# Antibody recognition of an Mrr-like domain protein

The target was the restriction system protein Mrr-like N-terminal domain-containing protein from Chloroflexota.

Target sequence: MKLSKVHEYILQALIDGATLKAHRYLDGTKSYKLHPLEGPAEPVERETVDYLKKHRLIKSNMKFPAATYLLTEEGKQATASVAEPGTMPLSARIPSQDTPN

Starting antibody Fv, with heavy (H:) and light (L:) chains each numbered sequentially: VH: EVQLVQSGAEVKKPGSSVKVSCKASGYNLRYQDIHWVRQAPGQGLEWIGEIDLDDGSTKYNQKFKDRATLTVDKSTSTAYMELSSLRSEDTAVYYCARKRPASDYYYAAVWGQGTLVTVSS VL: DIQMTQSPSSVSASVGDRVTITCKASQSISSNLAWYQQKPGKSPKLLIYKGGNLESGVPSRFSDSGSGTDFTLTISSLQPEDFATYFCQQYDSLPFTFGGGTKVEIK

This is the structural model for those sequences.
Amino acid sequence: MKLSKVHEYILQALIDGATLKAHRYLDGTKSYKLHPLEGPAEPVERETVDYLKKHRLIKSNMKFPAATYLLTEEGKQATASVAEPGTMPLSARIPSQDTPN
Amino acid sequence: EVQLVQSGAEVKKPGSSVKVSCKASGYNLRYQDIHWVRQAPGQGLEWIGEIDLDDGSTKYNQKFKDRATLTVDKSTSTAYMELSSLRSEDTAVYYCARKRPASDYYYAAVWGQGTLVTVSS
Amino acid sequence: DIQMTQSPSSVSASVGDRVTITCKASQSISSNLAWYQQKPGKSPKLLIYKGGNLESGVPSRFSDSGSGTDFTLTISSLQPEDFATYFCQQYDSLPFTFGGGTKVEIK
């Protein structure tokens, strides 16, 4: 499984407390929006949501007509282990002194 | 939401270079691409290129590839566009812009305020 | 490069008028088109992206239609704040290209 930067951004936003919602309109179409804690809602393409669902990184709460997509354990793990191919893991190259806690 | 703040207006002579800055502010700039677009007075818009703020990778419009250089200072979240061998027809407002990071599509949702570059002898 | 031909180059209209602006791509761009509004001295503002998606805060009097090569922006009932220049942009392939603009002026 390969994650794009768009996939990583959405998964990280969900970890940070954002909400991914779908809304079904009367004509049967769906729109998907990522609602961050701060700032405007961001439209998300259906193909992107489908990819994250297919790989079990998110799951729907199955509510109608407005579903919320929830991060799975696989989704949390995917963001924690994401590293650039062929590079050192962040834990190996970054001193902990710059952690914002 | 990310804000884009550009450097001030510049007056340049033909044959010289200009370097315009675009400072991005906000959260998680790792996922941002900055696009550069220019607009000559009374004219339409022209895409120059884009740069990834995280790894510095670039794509250029071939029209500008030999004269434009896009760079990033990741530590200050600042993108730069340098245009060399300036001519009077390079007189334009230069914009930086970005898409929203949750989308794969390159429409420009956020724009800097623009930087007027005037090339005259 | 994909050329974007926008027409008309200008239109004079009154408040309440229906205004239609067209944009034609030199080859198919599917629905990968965006519309921008620009007021004098200001940066462009995104109105519509990917075939009919209104950007947040854009009034519903703005709509678009089309696919492939022929696209239309419609302002159903022109308001005083709509007097501006409008641009289309394709983002189907590099380099991204823009229409020449349509200036909407008060009659």
């Amino acid at each position: 499984m390969k994650l794009s930067k768009v996939h990583e951004y959405i998964l990280q936003a969900l970890i940070d407390g954002a909400t991914l919602k779908a809304h079904r309109y009367l004509d049967g179409t769906k729109s998907y929006k990522l609602h961050p804690l701060e700032g405007p809602a961001e439209p998300v393409e259906r193909e992107t949501v489908d990819y994250l669902k297919k790989h079990r990184l998110i799951k729907s709460n199955m509510k109608f007509p407005a579903a919320t997509y929830l991060l799975t354990e696989e989704g949390k793990q995917a963001t924690a282990s994401v590293a650039e191919p062929g590079t050192m893991p962040l834990s190996a190259r970054i001193p902990s002194q710059d952690t914002p806690n | 939401e990310v804000q884009l703040v550009q450097s001030g207006a510049e007056v340049k002579k033909p044959g010289s270079s200009v370097k315009v800055s675009c400072k991005a502010s906000g959260y998680n700039l790792r996922y941002q691409d900055i696009h550069w677009v220019r607009q000559a007075p009374g004219q339409g818009l022209e895409w120059i290129g884009e740069i990834d703020l995280d790894d510095g990778s670039t794509k250029y419009n071939q029209k500008f590839k030999d004269r434009a250089t896009l760079t990033v200072d990741k530590s200050t979240s600042t993108a730069y566009m340098e245009l060399s061998s300036l001519r009077s027809e390079d007189t334009a407002v230069y914009y930086c812009a970005r898409k929203r990071p949750a989308s794969d599509y390159y429409y420009a949702a956020v724009w800097g305020q623009g930087t007027l570059v005037t090339v005259s002898s | 490069d994909i050329q974007m031909t926008q027409s008309p180059s200008s239109v004079s209209a009154s408040v309440g008028d229906r205004v239609t602006i067209t944009c034609k791509a030199s080859q198919s761009i599917s629905s990968n088109l965006a519309w921008y509004q620009q007021k004098p001295g200001k940066s462009p503002k995104l109105l519509i992206y990917k075939g009919g998606n209104l950007e947040s805060g854009v009034p519903s009097r703005f709509s678009d239609s089309g696919s492939g090569t022929d696209f239309t922006l419609t302002i159903s009932s022109l308001q005083p704040e709509d007097f501006a220049t409008y641009f289309c942009q394709q983002y189907d392939s590099l380099p991204f290209t823009f229409g020449g603009g349509t200036k909407v002026e008060i009659k």

All structures and changes in binding were computed, and none was checked by experiment.

## CDR-H3 and the target loop around E42

The first mutant, H:R100->G, removed an arginine side chain that lay against target E42. Predicted affinity fell steeply, and the starting design remained the parent sequence. No reliable pose emerged. Glycine probably both uncovered E42 and loosened CDR-H3.

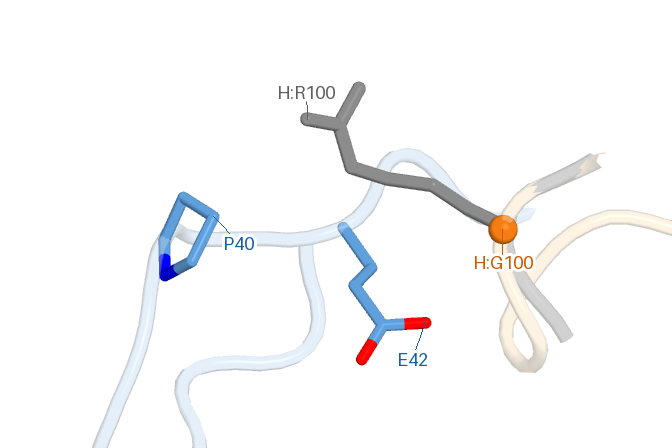
H:R100->G beside target P40 and E42, with the old side chain in gray, the new residue in orange and target residues in blue. Each close-up shows one of several predicted models, with close polar atoms joined by dashes; some don't hold up in repeat predictions, and the text doesn't count them.

H:A102->L enlarged an alanine that touched target Y9, I10 and E42 and made a backbone hydrogen bond to E42. With this edit, binding was expected to be far poorer. The complex could not be modelled with confidence, but a recess that suits a methyl group may have had no room for leucine.

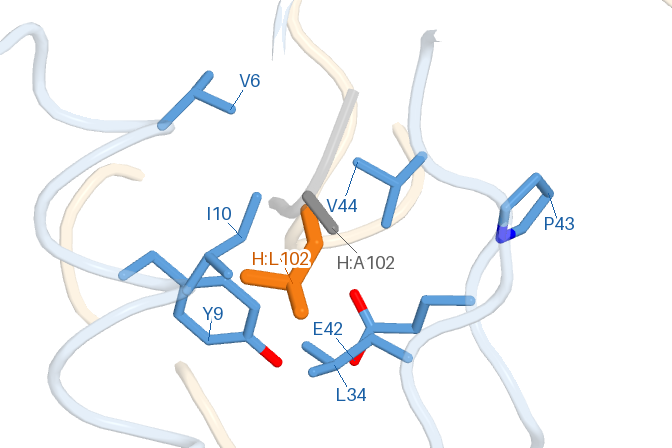
H:A102->L among target Y9, I10, L34 and E42.

H:S103->H replaced a serine hydrogen-bonded to target E45. With histidine installed, the antibody was predicted to be an inferior binder. The ring rested on target P43 and bonded to its backbone, while neighbouring H:D104 lost its hydrogen bonds to target E45 and T48. The new contacts apparently did not repay those losses.

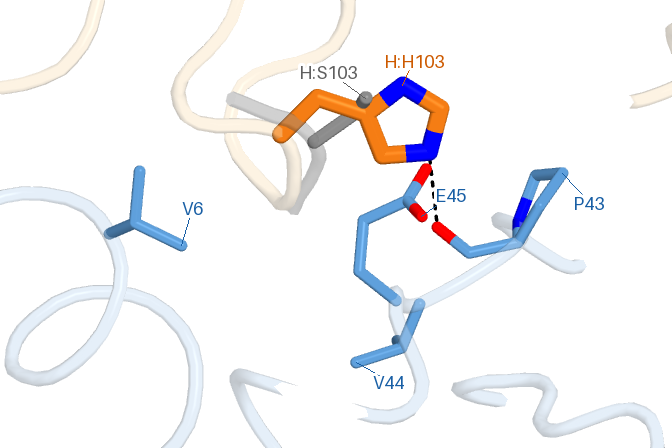
H:S103->H near target P43, V44 and E45.

H:P101->D put an acid in place of a proline that leaned on target Y9 and E42. Under this edit, the modelled interface became much weaker, with no dependable pose. Repulsion from E42 and loss of the proline's rigid, nonpolar ring were both plausible causes.

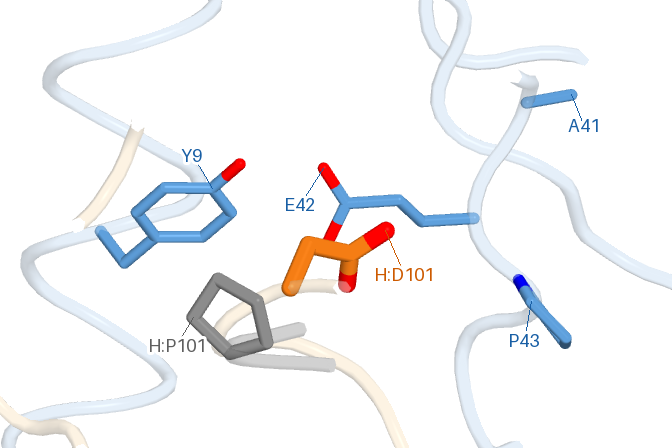
H:P101->D near target Y9 and E42.

H:S103->F exchanged the hydroxyl that bonded to target E45 for a phenyl ring. The prediction: a worse binder. Phenylalanine lay against E45 in a shifted pose, and H:D104 again lost its hydrogen bonds to target E45 and T48. As with histidine, bulk seemed to unsettle the next residue.

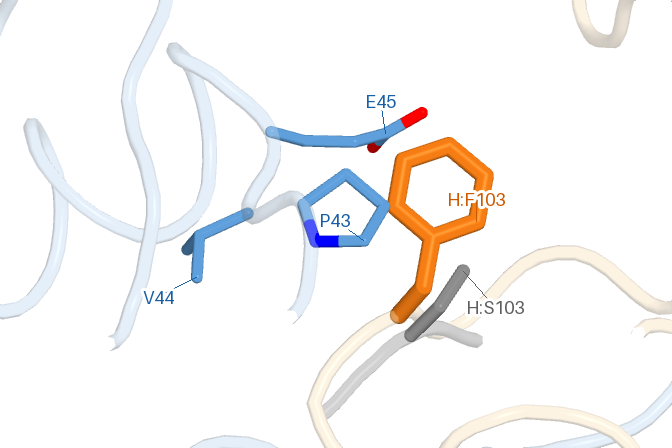
H:S103->F beside target P43, V44 and E45.

## The target helix and the edge at E45

H:Y31->K altered a CDR-H1 tyrosine that covered K5, E8 and Y9 on a target helix. Computed affinity dropped sharply, and the antibody could not be placed reliably. Lysine probably lacked the broad surface needed here, and its charge may have been unwelcome beside target K5.

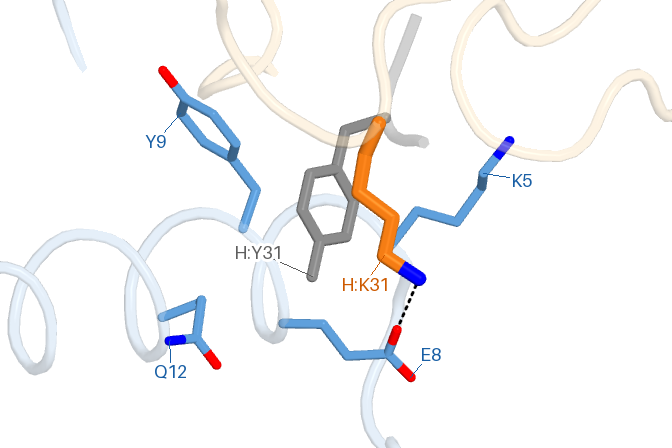
H:Y31->K with target K5, E8, Y9 and Q12.

H:S103->Y placed a phenol where serine had bonded to target E45. Binding was predicted to be poorer, leaving the parent sequence unchanged. Tyrosine touched target P43 and E45 and kept a hydrogen bond to the latter, but the pose moved and H:D104 lost its backbone bond to E45. All three rings at H:103 cost that bond, suggesting that size mattered even when a donor was retained.

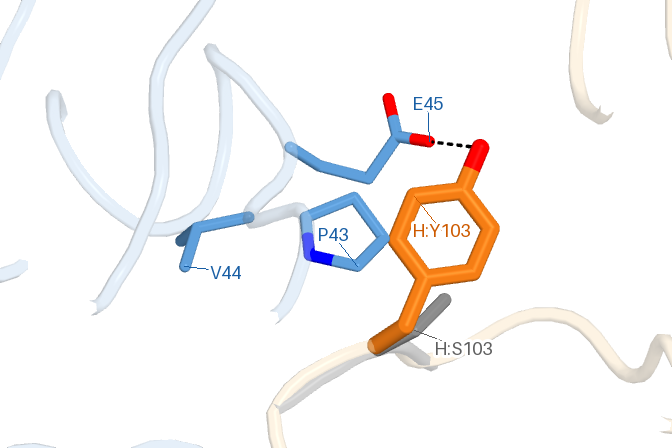
H:S103->Y beside target P43, V44 and E45.

H:Y105->L + L:E55->D changed a CDR-H3 tyrosine resting on target E45 and a CDR-L2 glutamate with no persistent target contact. With both installed, the antibody was predicted to be a superior binder, and this mutant became the parent sequence. Leucine still met E45, L:D55 formed no lasting contact, and H:A102 lost its backbone bond to target E42. These contacts did not explain the gain, and neither edit could be credited alone.

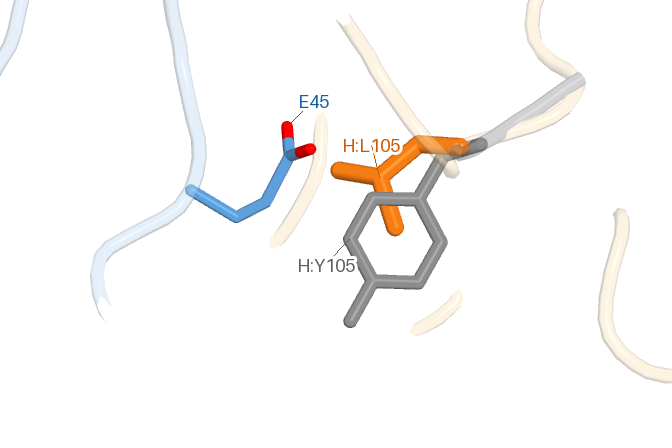
H:Y105->L beside target E45.

H:D104->R reversed the charge of an aspartate that touched target V6, hydrogen-bonded to target T48, and made a backbone bond to target E45 despite their like charges. The modelled interface became neither stronger nor weaker, so aspartate stayed. Arginine kept the backbone bond and lay along E45. In the shifted pose, H:L105 and L:N32 reached target Q97 and H:Y106 reached target I94, but H:D54 lost its salt bridge to target K5. Gains and losses may have cancelled.

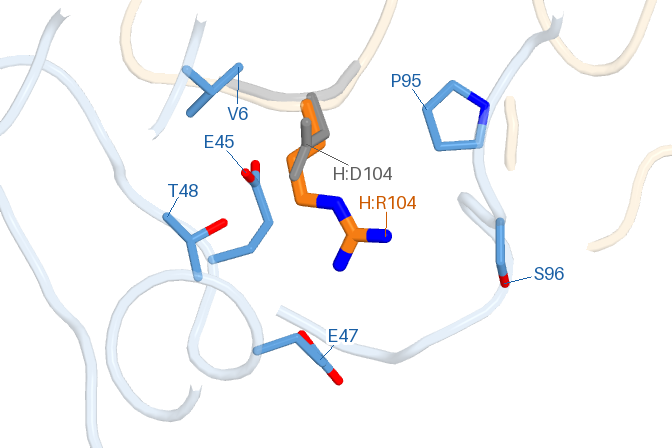
H:D104->R near target V6, E45, E47 and T48.

H:Y31->V shortened the side chain spanning target K5, E8 and Y9. The computed result: a worse binder. Valine reached only Y9. The pose moved, bringing H:N28 onto target Y9 and H:R100 onto target P43, while target K5 lost a backbone hydrogen bond with H:R30 and its salt bridge with H:D54. Together with the lysine mutant, this suggested that the helix favored a broad aromatic face.

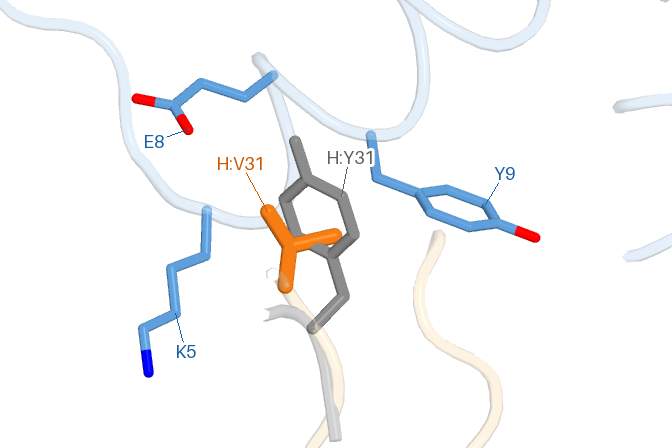
H:Y31->V against target K5, E8 and Y9.

## Charged side chains facing target E42 and K5

H:R100->D + H:D104->P replaced both the arginine on target E42 and the aspartate contacting target V6, E45 and T48. Predicted affinity went far down, and no trustworthy pose was found. An acid beside E42 could have been repelled, and proline, lacking an amide hydrogen, could have disrupted backbone bonding to E45. The two effects could not be separated.

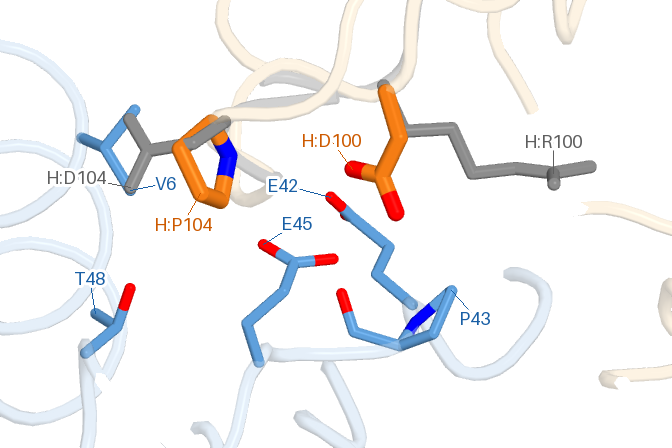
H:R100->D + H:D104->P with target V6, E42, E45 and T48.

H:R100->Y exchanged the same arginine on target E42 for an aromatic residue. Binding was expected to be better, and the edit joined the parent sequence. Tyrosine covered both E42 and P43 of the target. H:A102 regained its backbone bond to E42 and touched target L34, although H:E1 left target P40. Considered alongside glycine and aspartate, tyrosine suggested that this position needed a large packing surface more than a positive charge.

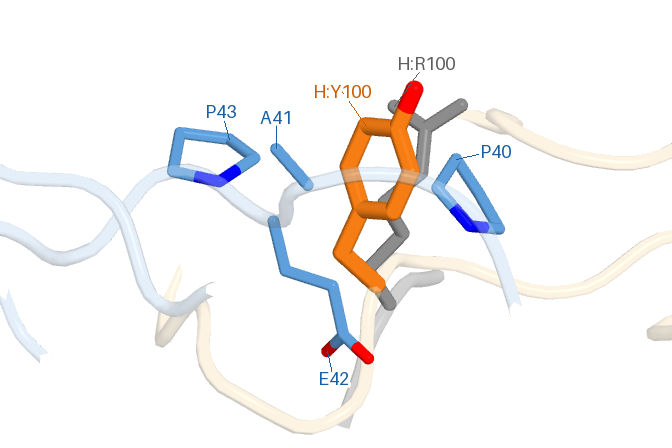
H:R100->Y along target P40, A41, E42 and P43.

H:D54->N neutralized a CDR-H2 aspartate that formed a salt bridge with target K5. With asparagine installed, the antibody was modelled as an equivalent binder, and the edit was not kept. Asparagine held no stable contact, and H:R30 lost its salt bridge to target E8 as the pose shifted. H:Y27 meanwhile met target A13 and D16, hydrogen-bonding to the latter, which may have compensated.

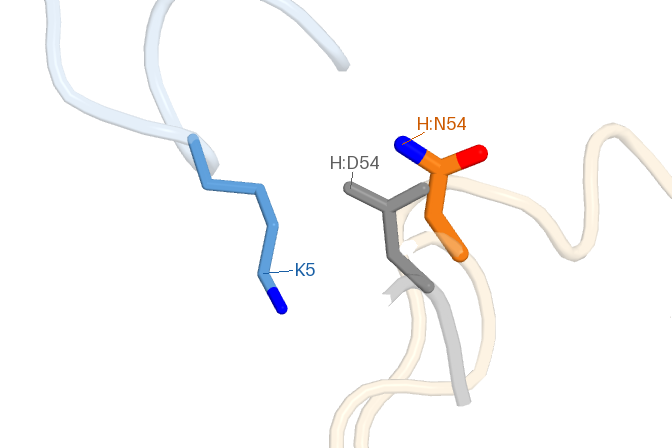
H:D54->N beside target K5.

## CDR-H1 and the length of CDR-H3

H:Q32->V changed a CDR-H1 glutamine that had no sustained contact with the target. The predicted interface was about as strong as before, and glutamine was retained. Although the pose moved, valine also failed to engage the target, consistent with a position that contributed little directly.

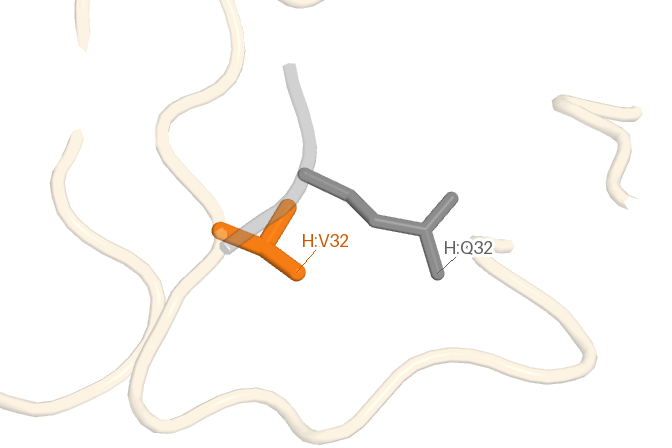
H:Q32->V, with no target residue near enough to be drawn.

H:Y100->G + H:P101->V removed the tyrosine covering target E42 and P43 and the proline on target Y9. The prediction: a far worse binder. Glycine only grazed E42, while valine touched Y9 and E42. H:A102 lost its contacts with target L34 and E42, including the backbone bond. New hydrogen bonds from H:Y27 to target E42 and H:Y31 to target E8, plus a salt bridge from H:R98 to E42, evidently fell short. The earlier glycine mutant made H:100 a likely source of the loss, though valine may have contributed.

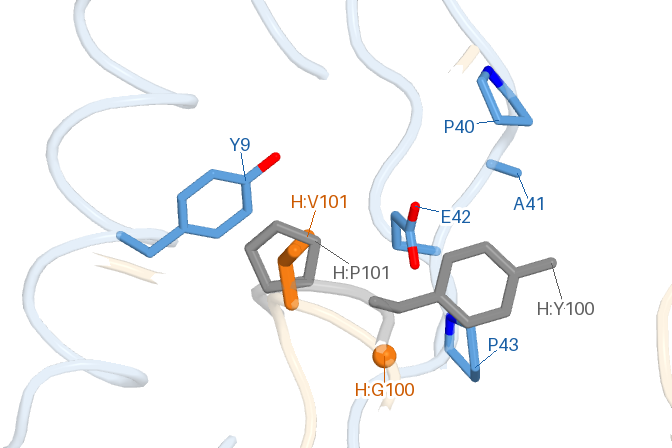
H:Y100->G + H:P101->V near target Y9, E42 and P43.

H:S103->T + H:D104->N altered the serine bonded to target E45 and the aspartate contacting target V6, E45 and T48. Computed affinity stayed about the same, and the parent sequence was kept. Threonine preserved the hydrogen bond to E45, and asparagine kept the V6 contact and the backbone bond. The like-charge pairing disappeared, but so did the T48 bond and the contact between H:A102 and target L34. Side chains of similar size seemed to preserve the local fit.

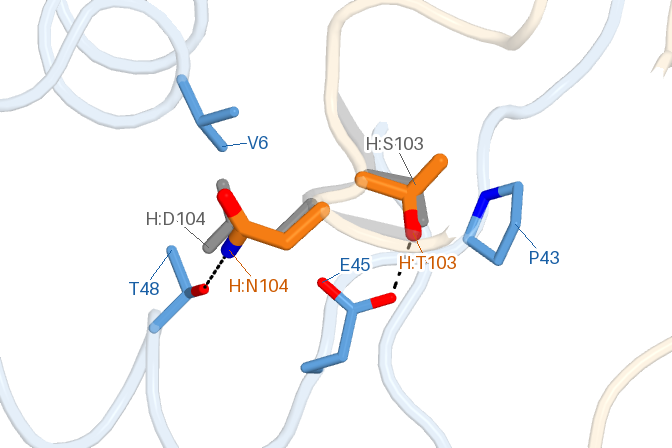
H:S103->T + H:D104->N with target V6, P43, E45 and T48.

H:A108->F enlarged a CDR-H3 alanine that made no regular target contact. Binding was predicted to be better, and the edit was carried forward. Phenylalanine made no such contact either, but the pose shifted and H:Y27 gained a hydrogen bond to target E42. The benefit was presumably indirect, perhaps arising from packing within the antibody.

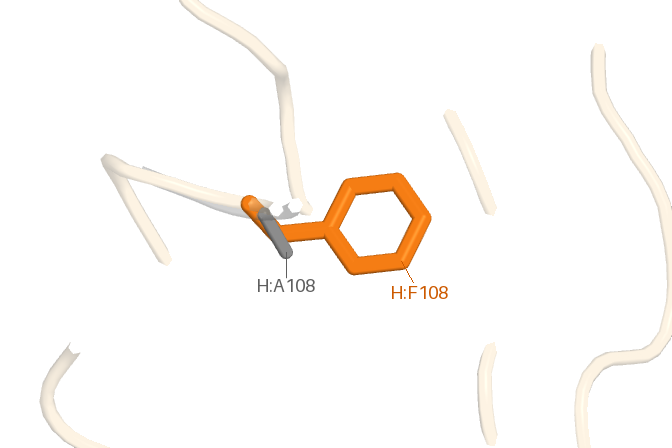
H:A108->F, with no target residue close enough to be shown.

## The interface as a whole

The best design overall carried H:R100->Y + H:Y105->L + H:A108->F + L:E55->D. It was predicted to bind far better than the start, through a confidently modelled interface.

Final sequence: VH: EVQLVQSGAEVKKPGSSVKVSCKASGYNLRYQDIHWVRQAPGQGLEWIGEIDLDDGSTKYNQKFKDRATLTVDKSTSTAYMELSSLRSEDTAVYYCARKYPASDLYYFAVWGQGTLVTVSS VL: DIQMTQSPSSVSASVGDRVTITCKASQSISSNLAWYQQKPGKSPKLLIYKGGNLDSGVPSRFSDSGSGTDFTLTISSLQPEDFATYFCQQYDSLPFTFGGGTKVEIK

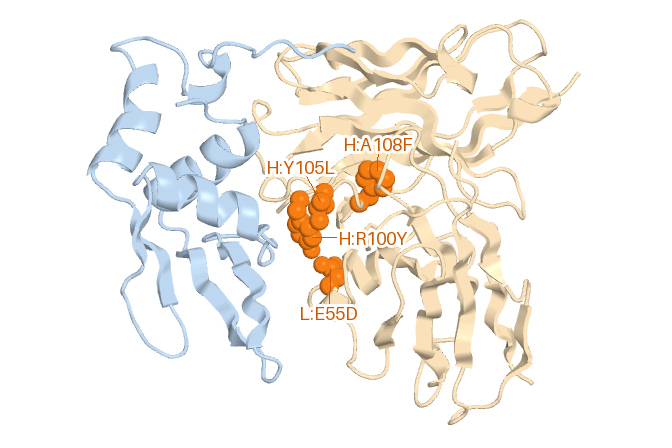
The whole final complex, with the target in pale blue, the binder in pale orange and side chains that differ from the start as orange spheres.

The predictions favored a binder that held both the target helix from K5 to I10 and the target loop from E42 to E45, mainly through the heavy chain. On the helix, they favored an aromatic ring at H:31. Salt bridges ran from H:R30 to target E8 and from H:D52 and H:D54 to target K5, although the charge at H:54 was dispensable.

Along the loop, where L:Y49 also touched target P43, they favored tyrosine at H:100, proline at H:101, a small alanine at H:102 and a compact hydroxyl side chain at H:103. H:104 tolerated acidic, neutral or basic side chains in mutants that kept its backbone bond to target E45. Phenylalanine was preferred at H:108, away from direct contact, while leucine at H:105 was supported only together with L:D55. The changes to avoid were glycine at H:100, an acid facing target E42, bulk at H:102 or H:103, and loss of the ring at H:31.